The target is a [ribosomal protein S5]-alanine N-acetyltransferase from Phycisphaerae, or possibly one domain of it: MPVRAVQGLSRAVQVGERVFLRHPSGADRAEWTKLREASEDHLRPWDPTPPGNDEPLPPDIAFDKLVKSCDTPESQRFVICLVADGRIAGQISLNQIFRGPFQNAVAGYWIGKQFAGKGYMTEALRLALRQAFEKLGLHRVEANIIPRNAPSKALVRGIGLRLEGLAKRYLRIAGAWEDHEHWAITAEEWAALRDRPPRDDRVRPRVSGGRRGGSSGSR

The starting design is a 93-residue minibinder: SERKRKIRELRRKIDEAERRVDELEREGGGGAEEVRRIMLKLLGLQMQLFPDRRAFYKQVAEYLRRMPDKEIYHDAGILIEHMKAVVEAAERR

Structure prediction before any mutation:
């Protein structure tokens, strides 16, 4: 008796203890849009909006764009799935992949309201970094975080990203151009963290994530 | 402790199985039945140490028994990575 979780797991690009990452497909539409809609009020403060339109894209259109762009040279976008049952818990993406002398990506992510605060995004971001550095061969991954989004800053700090500076009026969020903190990690820093001996077991901070190089969501 | 020793032993067995599966895959894929046997044995050991996951691992075992030979290497690789992640998390606790 194959179960949905095992069939979904065979499509994983990265797999961890409790979550795995895979590309979305058309079959995910209903589940993804339902999760997005149920999580709307805690995600909206961090959603990018284009100039001239302060409303977020309808979920159907957002999903179509996600699937269309999920596996291209410029972006690698994934749904976060639970190992135990295959349910979609959220989304994490490596956007703006720029090769040549850059070899970089910008991480964007969100977690559904019902899955927040359980450590899933922490695990998912580690898996995304493993994908970026060990499979895609990138040199650097950035996260761009609105300064008041303390959970997202705690997430990236806890994983090992470094604050590099402030980008003035970097991205349009909820109708306004907002400053963002630039956080980053390099392949060398990732390798050093992976090779360190384990430290004491401590509960890492729960966090929220964002998009388009920014982060939104909750822990 | 006895639990930590068993977890380290399981990690070593997972690493050994990974090497053997990789060898069989390089030999052109004629070793699918041996891969299936290796993975079913690992799942048994995993269930013993992580009984809260037993229902899920039983379903994985049934899936492995019925899976086509040509797909076994890919799914074994994914399962090995998951098993490593579970063992690594347990070692940190």
């Amino acid at each position: 008796m194959p179960v949905r979780a095992v069939q979904g797991l065979s499509r994983a690009v990265q797999v961890g203890e409790r979550v795995f990452l895979r590309h979305p497909s058309g079959a995910d539409r209903a589940e993804w849009t339902k999760l997005r809609e149920a999580s709307e009020d805690h995600l909206r403060p961090w959603d990018p909006t284009p100039p001239g339109n302060d409303e977020p894209l309808p979920p159907d259109i957002a999903f179509d764009k996600l699937v269309k762009s999920c596996d291209t040279p410029e972006s690698q976008r994934f749904v976060i799935c639970l190992v135990a049952d295959g349910r979609i818990a959220g989304q994490i993406s490596l956007n703006q992949i720029f090769r040549g002398p850059f070899q970089n990506a910008v991480a964007g992510y969100w977690i559904g309201k019902q899955f927040a605060g359980k450590g899933y995004m922490t695990e998912a971001l580690r898996l995304a970094l493993r994908q970026a550095f060990e499979k895609l061969g990138l040199h650097r991954v950035e996260a761009n975080i609105i300064p008041r989004n303390a959970p997202s800053k705690a997430l990236v700090r806890g994983i090992g990203l470094r604050l590099e500076g402030l980008a003035k009026r970097y991205l349009r969020i909820a109708g306004a151009w907002e400053d963002h903190e630039h956080w980053a990690i390099t392949a060398e820093e990732w390798a050093a963290l992976r090779d360190r001996p384990p430290r004491d077991d401590r509960v890492r901070p729960r966090v929220s994530g964002g998009r388009r190089g920014g982060s939104s969501g909750s822990r | 402790s006895e639990r930590k020793r068993k977890i380290r032993e399981l990690r070593r067995k997972i690493d050994e199985a990974e090497r053997r599966v990789d060898e069989l895959e390089r030999e052109g894929g004629g070793g699918a039945e041996e891969v299936r046997r290796i993975m079913l044995k690992l799942l048994g050991l995993q269930m013993q140490l992580f009984p809260d996951r037993r229902a899920f691992y039983k379903q994985v075992a049934e899936y492995l028994r019925r899976m086509p030979d040509k797909e076994i290497y890919h799914d074994a690789g994914i399962l090995i990575e998951h098993m490593k992640a579970v063992v690594e998390a347990a070692e940190r606790r």

The site lies mostly near the target's N-terminus. It includes a helical stretch from Ala5 to Ser10, the strand residue Val15 and the loop that follows with Gly16, Glu17 and Arg18. Val83 and Ala84 in another loop and Arg130 in a helix also belong to it. The binder faces this surface with its third and fourth helices and their adjoining loops.

All structures and binding effects here are computed predictions, not experimental findings. Each design is compared with the reference, the best design so far, beginning with the starting sequence.

## Design 1: the C-terminus

Problem: Is the variant with Arg92 to Gly and Arg93 to Glu an improvement over the reference for binding the target?

Solution: No, it is predicted to be a step backward. The binder's terminal Arg93 forms a salt bridge with target Glu17, whereas Glu93 holds no lasting contact. Gly92 only grazes target Pro198, and binder Asp75 now rests on target Ser10. Trading an attractive charge for a repulsive one near Glu17 is a plausible cause, though glycine may also loosen the end of the helix.

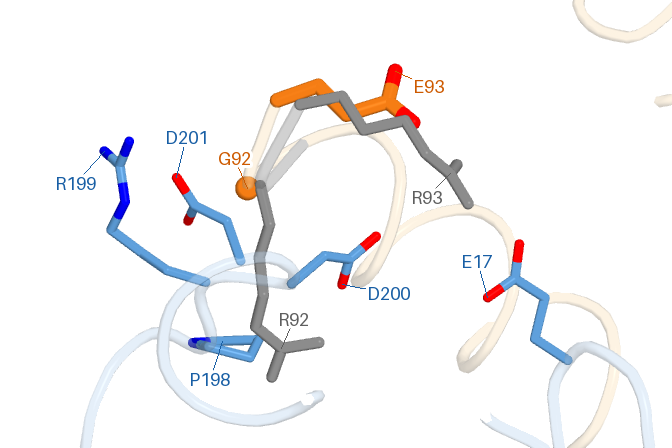
Arg92 to Gly and Arg93 to Glu near target Glu17 and Pro198, with old side chains gray, new ones orange and target residues blue. Here and below, any dashes link polar atoms that lie close in one sampled model; the text goes by what most predictions agree on, which may be fewer bonds.

## Design 2: positions 85 and 93

Problem: Good or bad for binding: Ala85 to Asp with Arg93 to Phe?

Solution: Very bad, by prediction, and the binder has no reliable placement. In the reference, Ala85 on the fourth helix lies against target Gly16 and Glu17. Aspartate would bring a negative charge beside that glutamate, while phenylalanine cannot replace the Arg93 salt bridge. Either edit could be responsible.

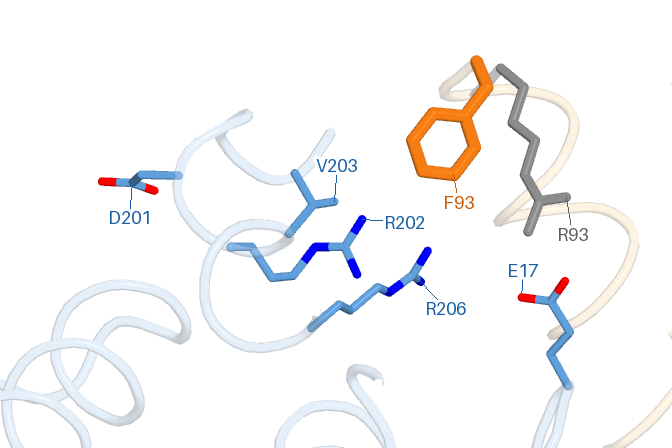
Arg93 to Phe, with target Glu17, Asp201 and Arg202.

## Design 3: positions 67 and 91

Problem: How would binding shift if the binder took on Met67 to Gln and Glu91 to Arg?

Solution: It would probably strengthen. Position 67, in a binder loop, has no consistent target contact as either residue. Near the end of the fourth helix, Arg91 reaches target Pro198, which Glu91 does not. That contact or the more positive charge may help, but neither edit is tested alone. Both carry forward into the new reference.

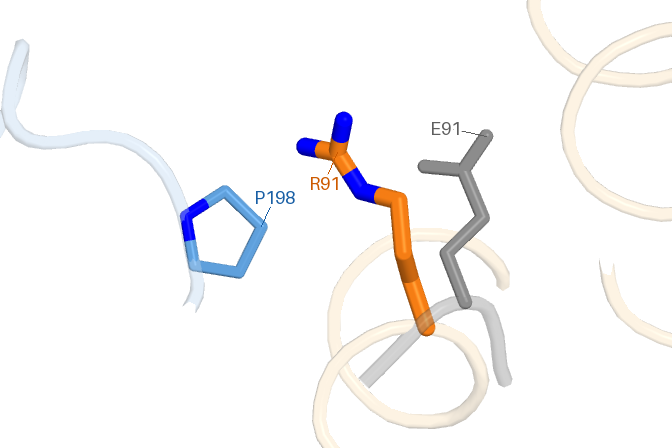
Glu91 to Arg beside target Pro198.

## Design 4: position 53

Problem: Does the Arg53 to Leu variant outperform the reference at binding?

Solution: No, it is predicted to underperform badly. Arg53, in the loop before the binder's third helix, makes a salt bridge with target Glu17. Leucine is shorter and uncharged, and with it the complex cannot be modelled with confidence. Since this is the only edit, the result suggests that the charge pair helps anchor the binder.

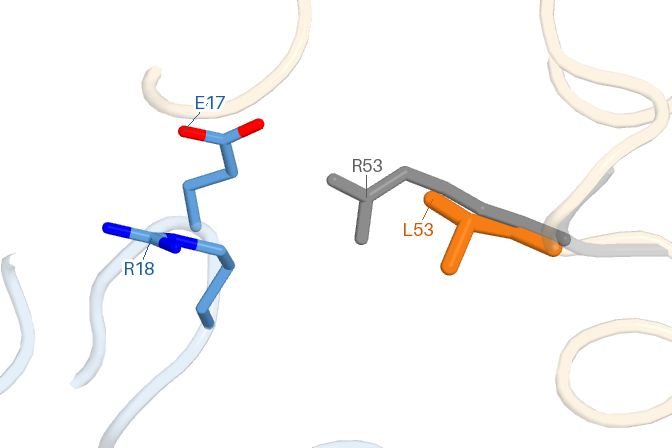
Arg53 to Leu near target Glu17 and Arg18, with the variant laid onto the earlier design's pose.

## Design 5: along the fourth helix

Problem: Do Ile78 to Gln, Ala85 to Tyr and Val86 to Ala together improve on the reference?

Solution: No, the prediction is a large step backward, with no trustworthy pose. Binder Ile78 normally sits against target Leu9, Ser10 and Val15, a largely nonpolar patch that should suit glutamine less well. Tyrosine adds a ring where Ala85 meets the target loop, and Ala86 trims a side chain that touches target Glu17. The damage cannot be assigned to any one edit.

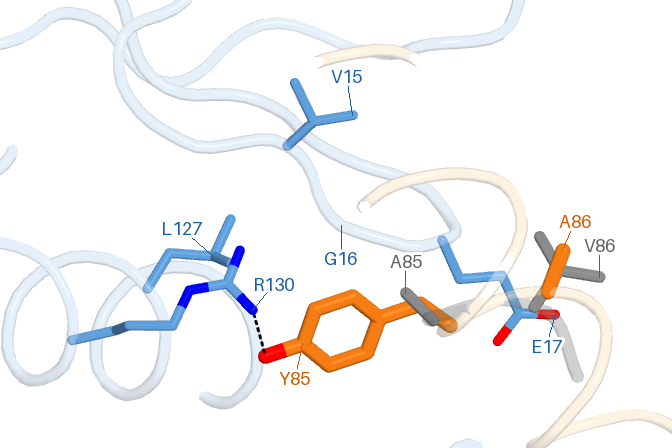
Ala85 to Tyr and Val86 to Ala, with target Val15, Gly16, Glu17 and Arg130.

## Design 6: positions 63, 75 and 91

Problem: Good or bad for binding: Tyr63 to Glu, Asp75 to Asn and Arg91 to Trp?

Solution: Good, according to the model. On the binder's third helix, Glu63 lies against target Val6 as the tyrosine does. Asn75, like the aspartate, only brushes target Ser10, and Trp91 gives up the contact with target Pro198, so that contact appears dispensable. The contacts do not explain the gain. All three edits join the reference.

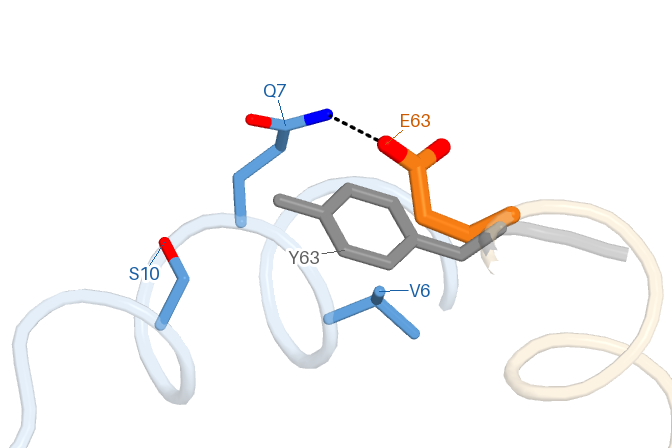
Tyr63 to Glu, with target Val6, Gln7 and Ser10.

## Design 7: position 86

Problem: What would happen to binding if the binder took on Val86 to Phe?

Solution: It would likely weaken. Phe86 still touches target Glu17, as the valine does, but the binder shifts and its Arg53 loses the salt bridge to that glutamate. The larger ring seems to be accommodated at the expense of a more valuable interaction nearby.

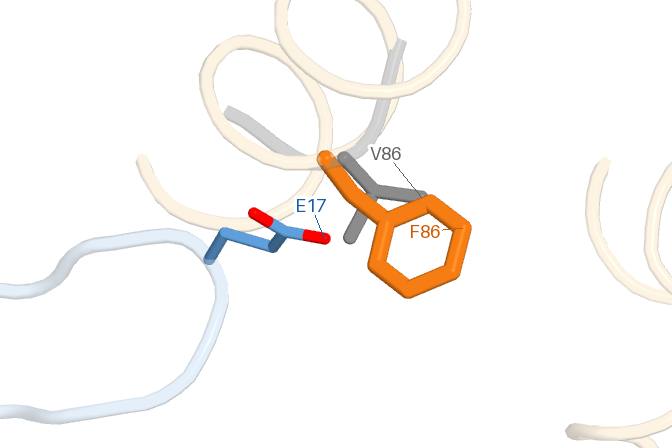
Val86 to Phe beside target Glu17, with the old binder laid onto the new pose.

## Design 8: positions 53 and 56

Problem: Does the variant with Arg53 to Asp and Phe56 to Tyr outperform the reference at binding?

Solution: No, it falls far short in the prediction and finds no dependable pose. Aspartate puts a like charge where Arg53 pairs with target Glu17. Tyrosine adds a hydroxyl to Phe56, a third-helix residue resting on target Val83. Losing the arginine is already very costly in Design 4, so this result says little about the tyrosine.

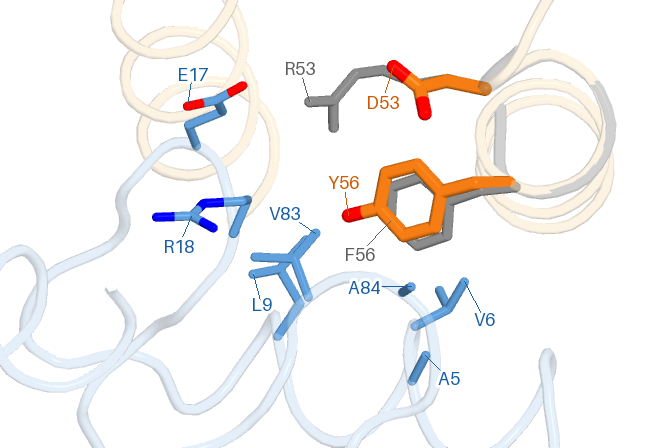
Arg53 to Asp and Phe56 to Tyr near target Glu17, Val83 and Ala84, with the variant laid onto the earlier design's pose.

## Design 9: position 85

Problem: Is the Ala85 to Val variant an improvement over the reference?

Solution: No, it is a major step backward in predicted binding. Val85 still meets target Gly16 and Glu17, and binder Glu81 even gains contact with target Val15 and a salt bridge to target Arg130. However, binder Ile78 leaves Val15 and binder Ala89 leaves Glu17. The helix probably lies so close to the target loop that a branched side chain disturbs the packing on either side.

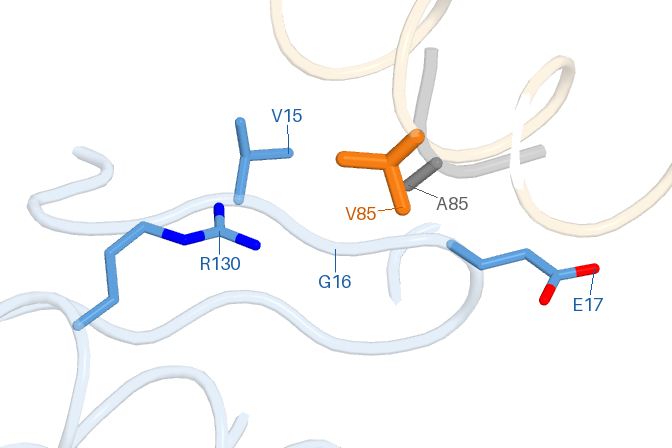
Ala85 to Val, with target Val15, Gly16, Glu17 and Arg130.

## Design 10: the third helix

Problem: Good or bad for binding: Gln59 to Arg with Glu63 to Tyr?

Solution: Bad, as computed. Binder Gln59 touches target Pro2 and Val6, while Arg59 keeps only Pro2. The restored Tyr63 spreads over target Val6, Gln7 and Ser10 and hydrogen-bonds to the serine, yet this broader footprint brings no net gain. Both edits make the helix more positive near target Arg4, which may be unfavorable, though their effects cannot be separated.

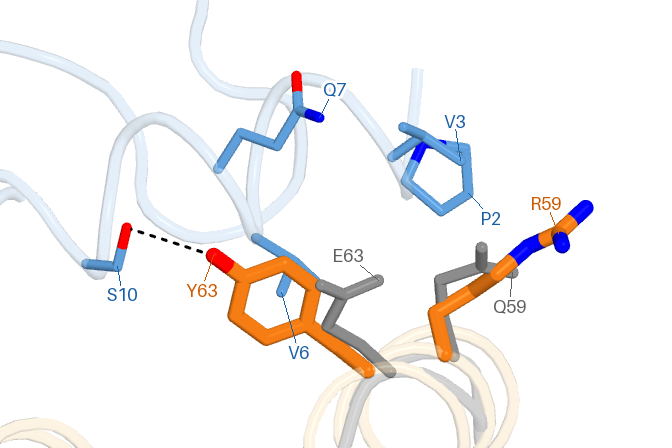
Gln59 to Arg and Glu63 to Tyr, with target Pro2, Val6, Gln7 and Ser10.

## Design 11: position 74

Problem: How would binding shift with His74 to Leu?

Solution: It would likely weaken. His74, early in the binder's fourth helix, hydrogen-bonds to the backbone of target Ser10. Leucine has no polar group to offer and makes only a glancing contact there. The lost hydrogen bond is the simplest explanation.

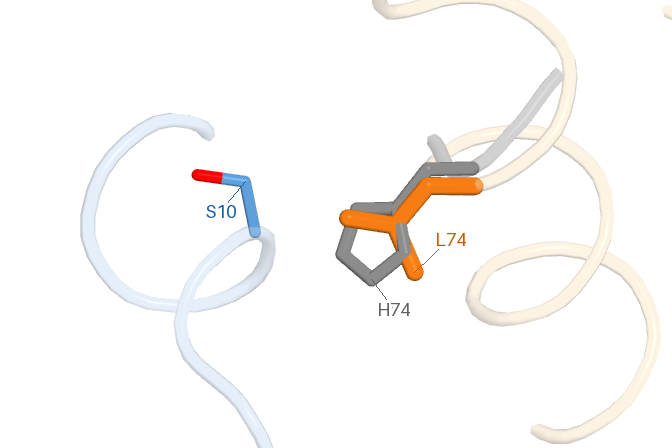
His74 to Leu beside target Ser10.

## Design 12: positions 63, 82 and 85

Problem: Does the variant with Glu63 to Ser, His82 to Asn and Ala85 to Ser outperform the reference?

Solution: No, its predicted binding is weaker. The serines keep their predecessors' contacts, Ser63 with target Val6 and Ser85 with target Gly16 and Glu17. Asn82 hydrogen-bonds to the backbone of Gly16, as the histidine does, and also to that of Glu17, but it lacks the ring's packing against target Val15 and Glu17. Binder Arg53 gains packing on Glu17 while binder Arg93 loses its salt bridge. These losses may outweigh the gains, with no single edit clearly to blame.

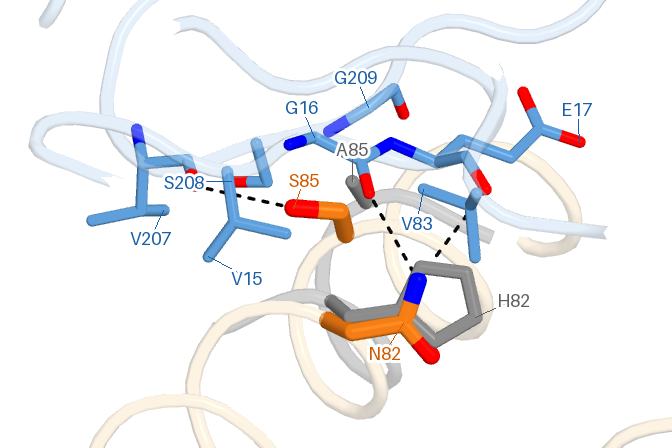
His82 to Asn and Ala85 to Ser, with target Val15, Gly16 and Glu17.

## Design 13: position 66

Problem: Is the Arg66 to Glu variant an improvement over the reference for binding?

Solution: Yes, a predicted improvement. Neither residue at this third-helix position holds a target contact, so the effect appears indirect. Binder Glu63 now nestles against target Ala5 and hydrogen-bonds to the backbone of Ala5 and Val6, while binder Gln59 leaves target Pro2. Backbone NH groups at the start of a helix are good partners for a carboxylate. Arg66, one turn from Glu63, may compete for that carboxylate, and replacing it could free Glu63 to face the target. The edit is kept in the new reference.

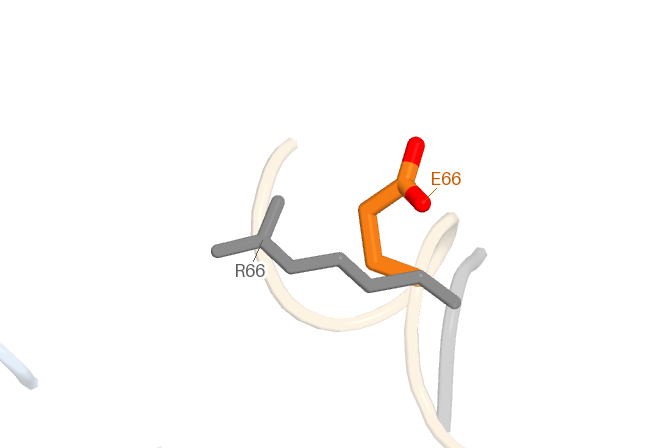
Arg66 to Glu, with no target residue close enough to be drawn.

## Design 14: positions 81 and 82

Problem: Good or bad for binding: Glu81 to Gln with His82 to Asn?

Solution: Very bad in the prediction, which yields no credible pose. Binder Glu81 only skims target Val15 and Arg130, while His82 hydrogen-bonds to the backbone of target Gly16 and leans on Glu17. Asn82 can reach that backbone in Design 12, so the problem may be lost ring packing, lost attraction to Arg130, or both.

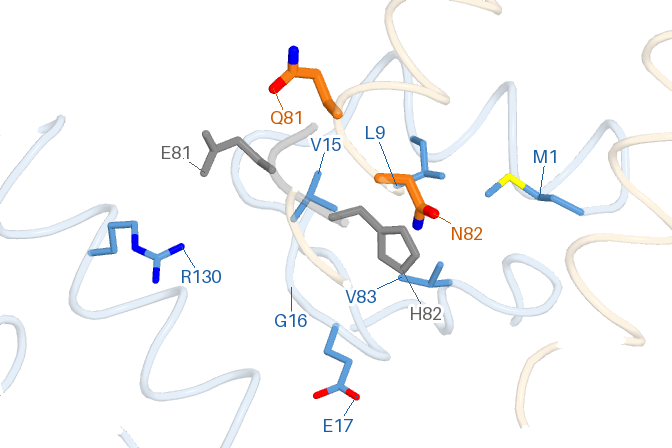
Glu81 to Gln and His82 to Asn, with target Val15, Gly16, Glu17 and Arg130.

## Design 15: positions 63, 71 and 86

Problem: How would binding shift if the binder took on Glu63 to Asn, Glu71 to Thr and Val86 to Leu?

Solution: It would likely weaken sharply. Binder Glu63 lies along target Arg4, Ala5 and Val6 with its backbone hydrogen bonds, but the shorter, neutral Asn63 keeps only packing on Val6. Position 71 stays off the target, and Leu86 still touches target Glu17. Binder Gln59 regains target Pro2, while His74 and Asn75 lose packing on target Ser10 and Val6, respectively. The missing hydrogen bonds are a likely contributor, though extra bulk at 86 may also matter.

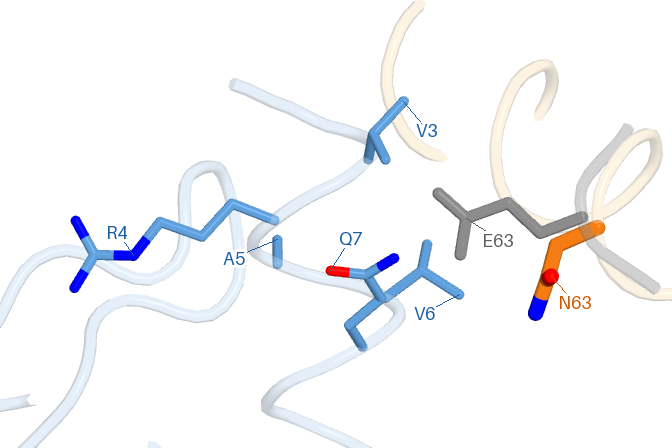
Glu63 to Asn, with target Arg4, Ala5 and Val6.

## What the target wants

The best design overall is Design 13: SERKRKIRELRRKIDEAERRVDELEREGGGGAEEVRRIMLKLLGLQMQLFPDRRAFYKQVAEELREQPDKEIYHNAGILIEHMKAVVEAAWRR

It carries Tyr63 to Glu, Arg66 to Glu, Met67 to Gln, Asp75 to Asn and Glu91 to Trp. Its interface is modelled with confidence, and it is predicted to bind far better than the starting design.

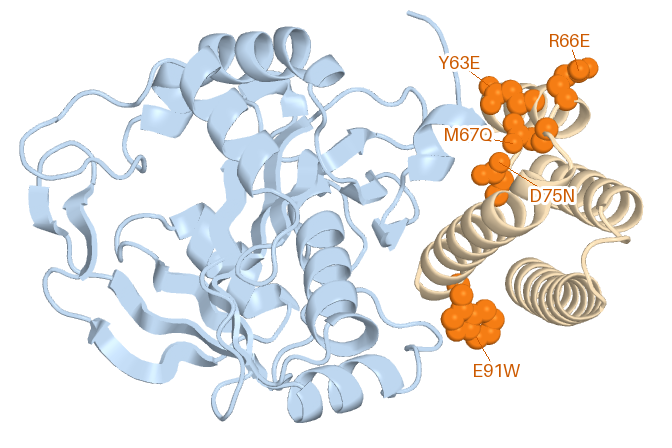
The whole final complex, with the target pale blue, the binder pale orange and side chains that differ from the start as orange spheres.

The predictions favor a binder that surrounds target Glu17 with positive charge and compact side chains. That means arginine at binder position 53 and probably at 93, alanine at 85 and valine at 86. They also favor polar groups that reach the target's backbone: His74 to Ser10, His82 to Gly16, and Glu63 to Ala5 and Val6, the last seen once position 66 is glutamate. Binder Phe56 supplies nonpolar packing on target Ala5, Val83 and Ala84, as Ile78 does on target Leu9, though neither is tested alone.

The predictions argue against removing or reversing the positive charges near target Glu17, enlarging binder positions 85 or 86, and replacing His74 with a nonpolar residue. They also suggest judging an edit by the whole interface, since a new contact can come at the cost of a better one nearby.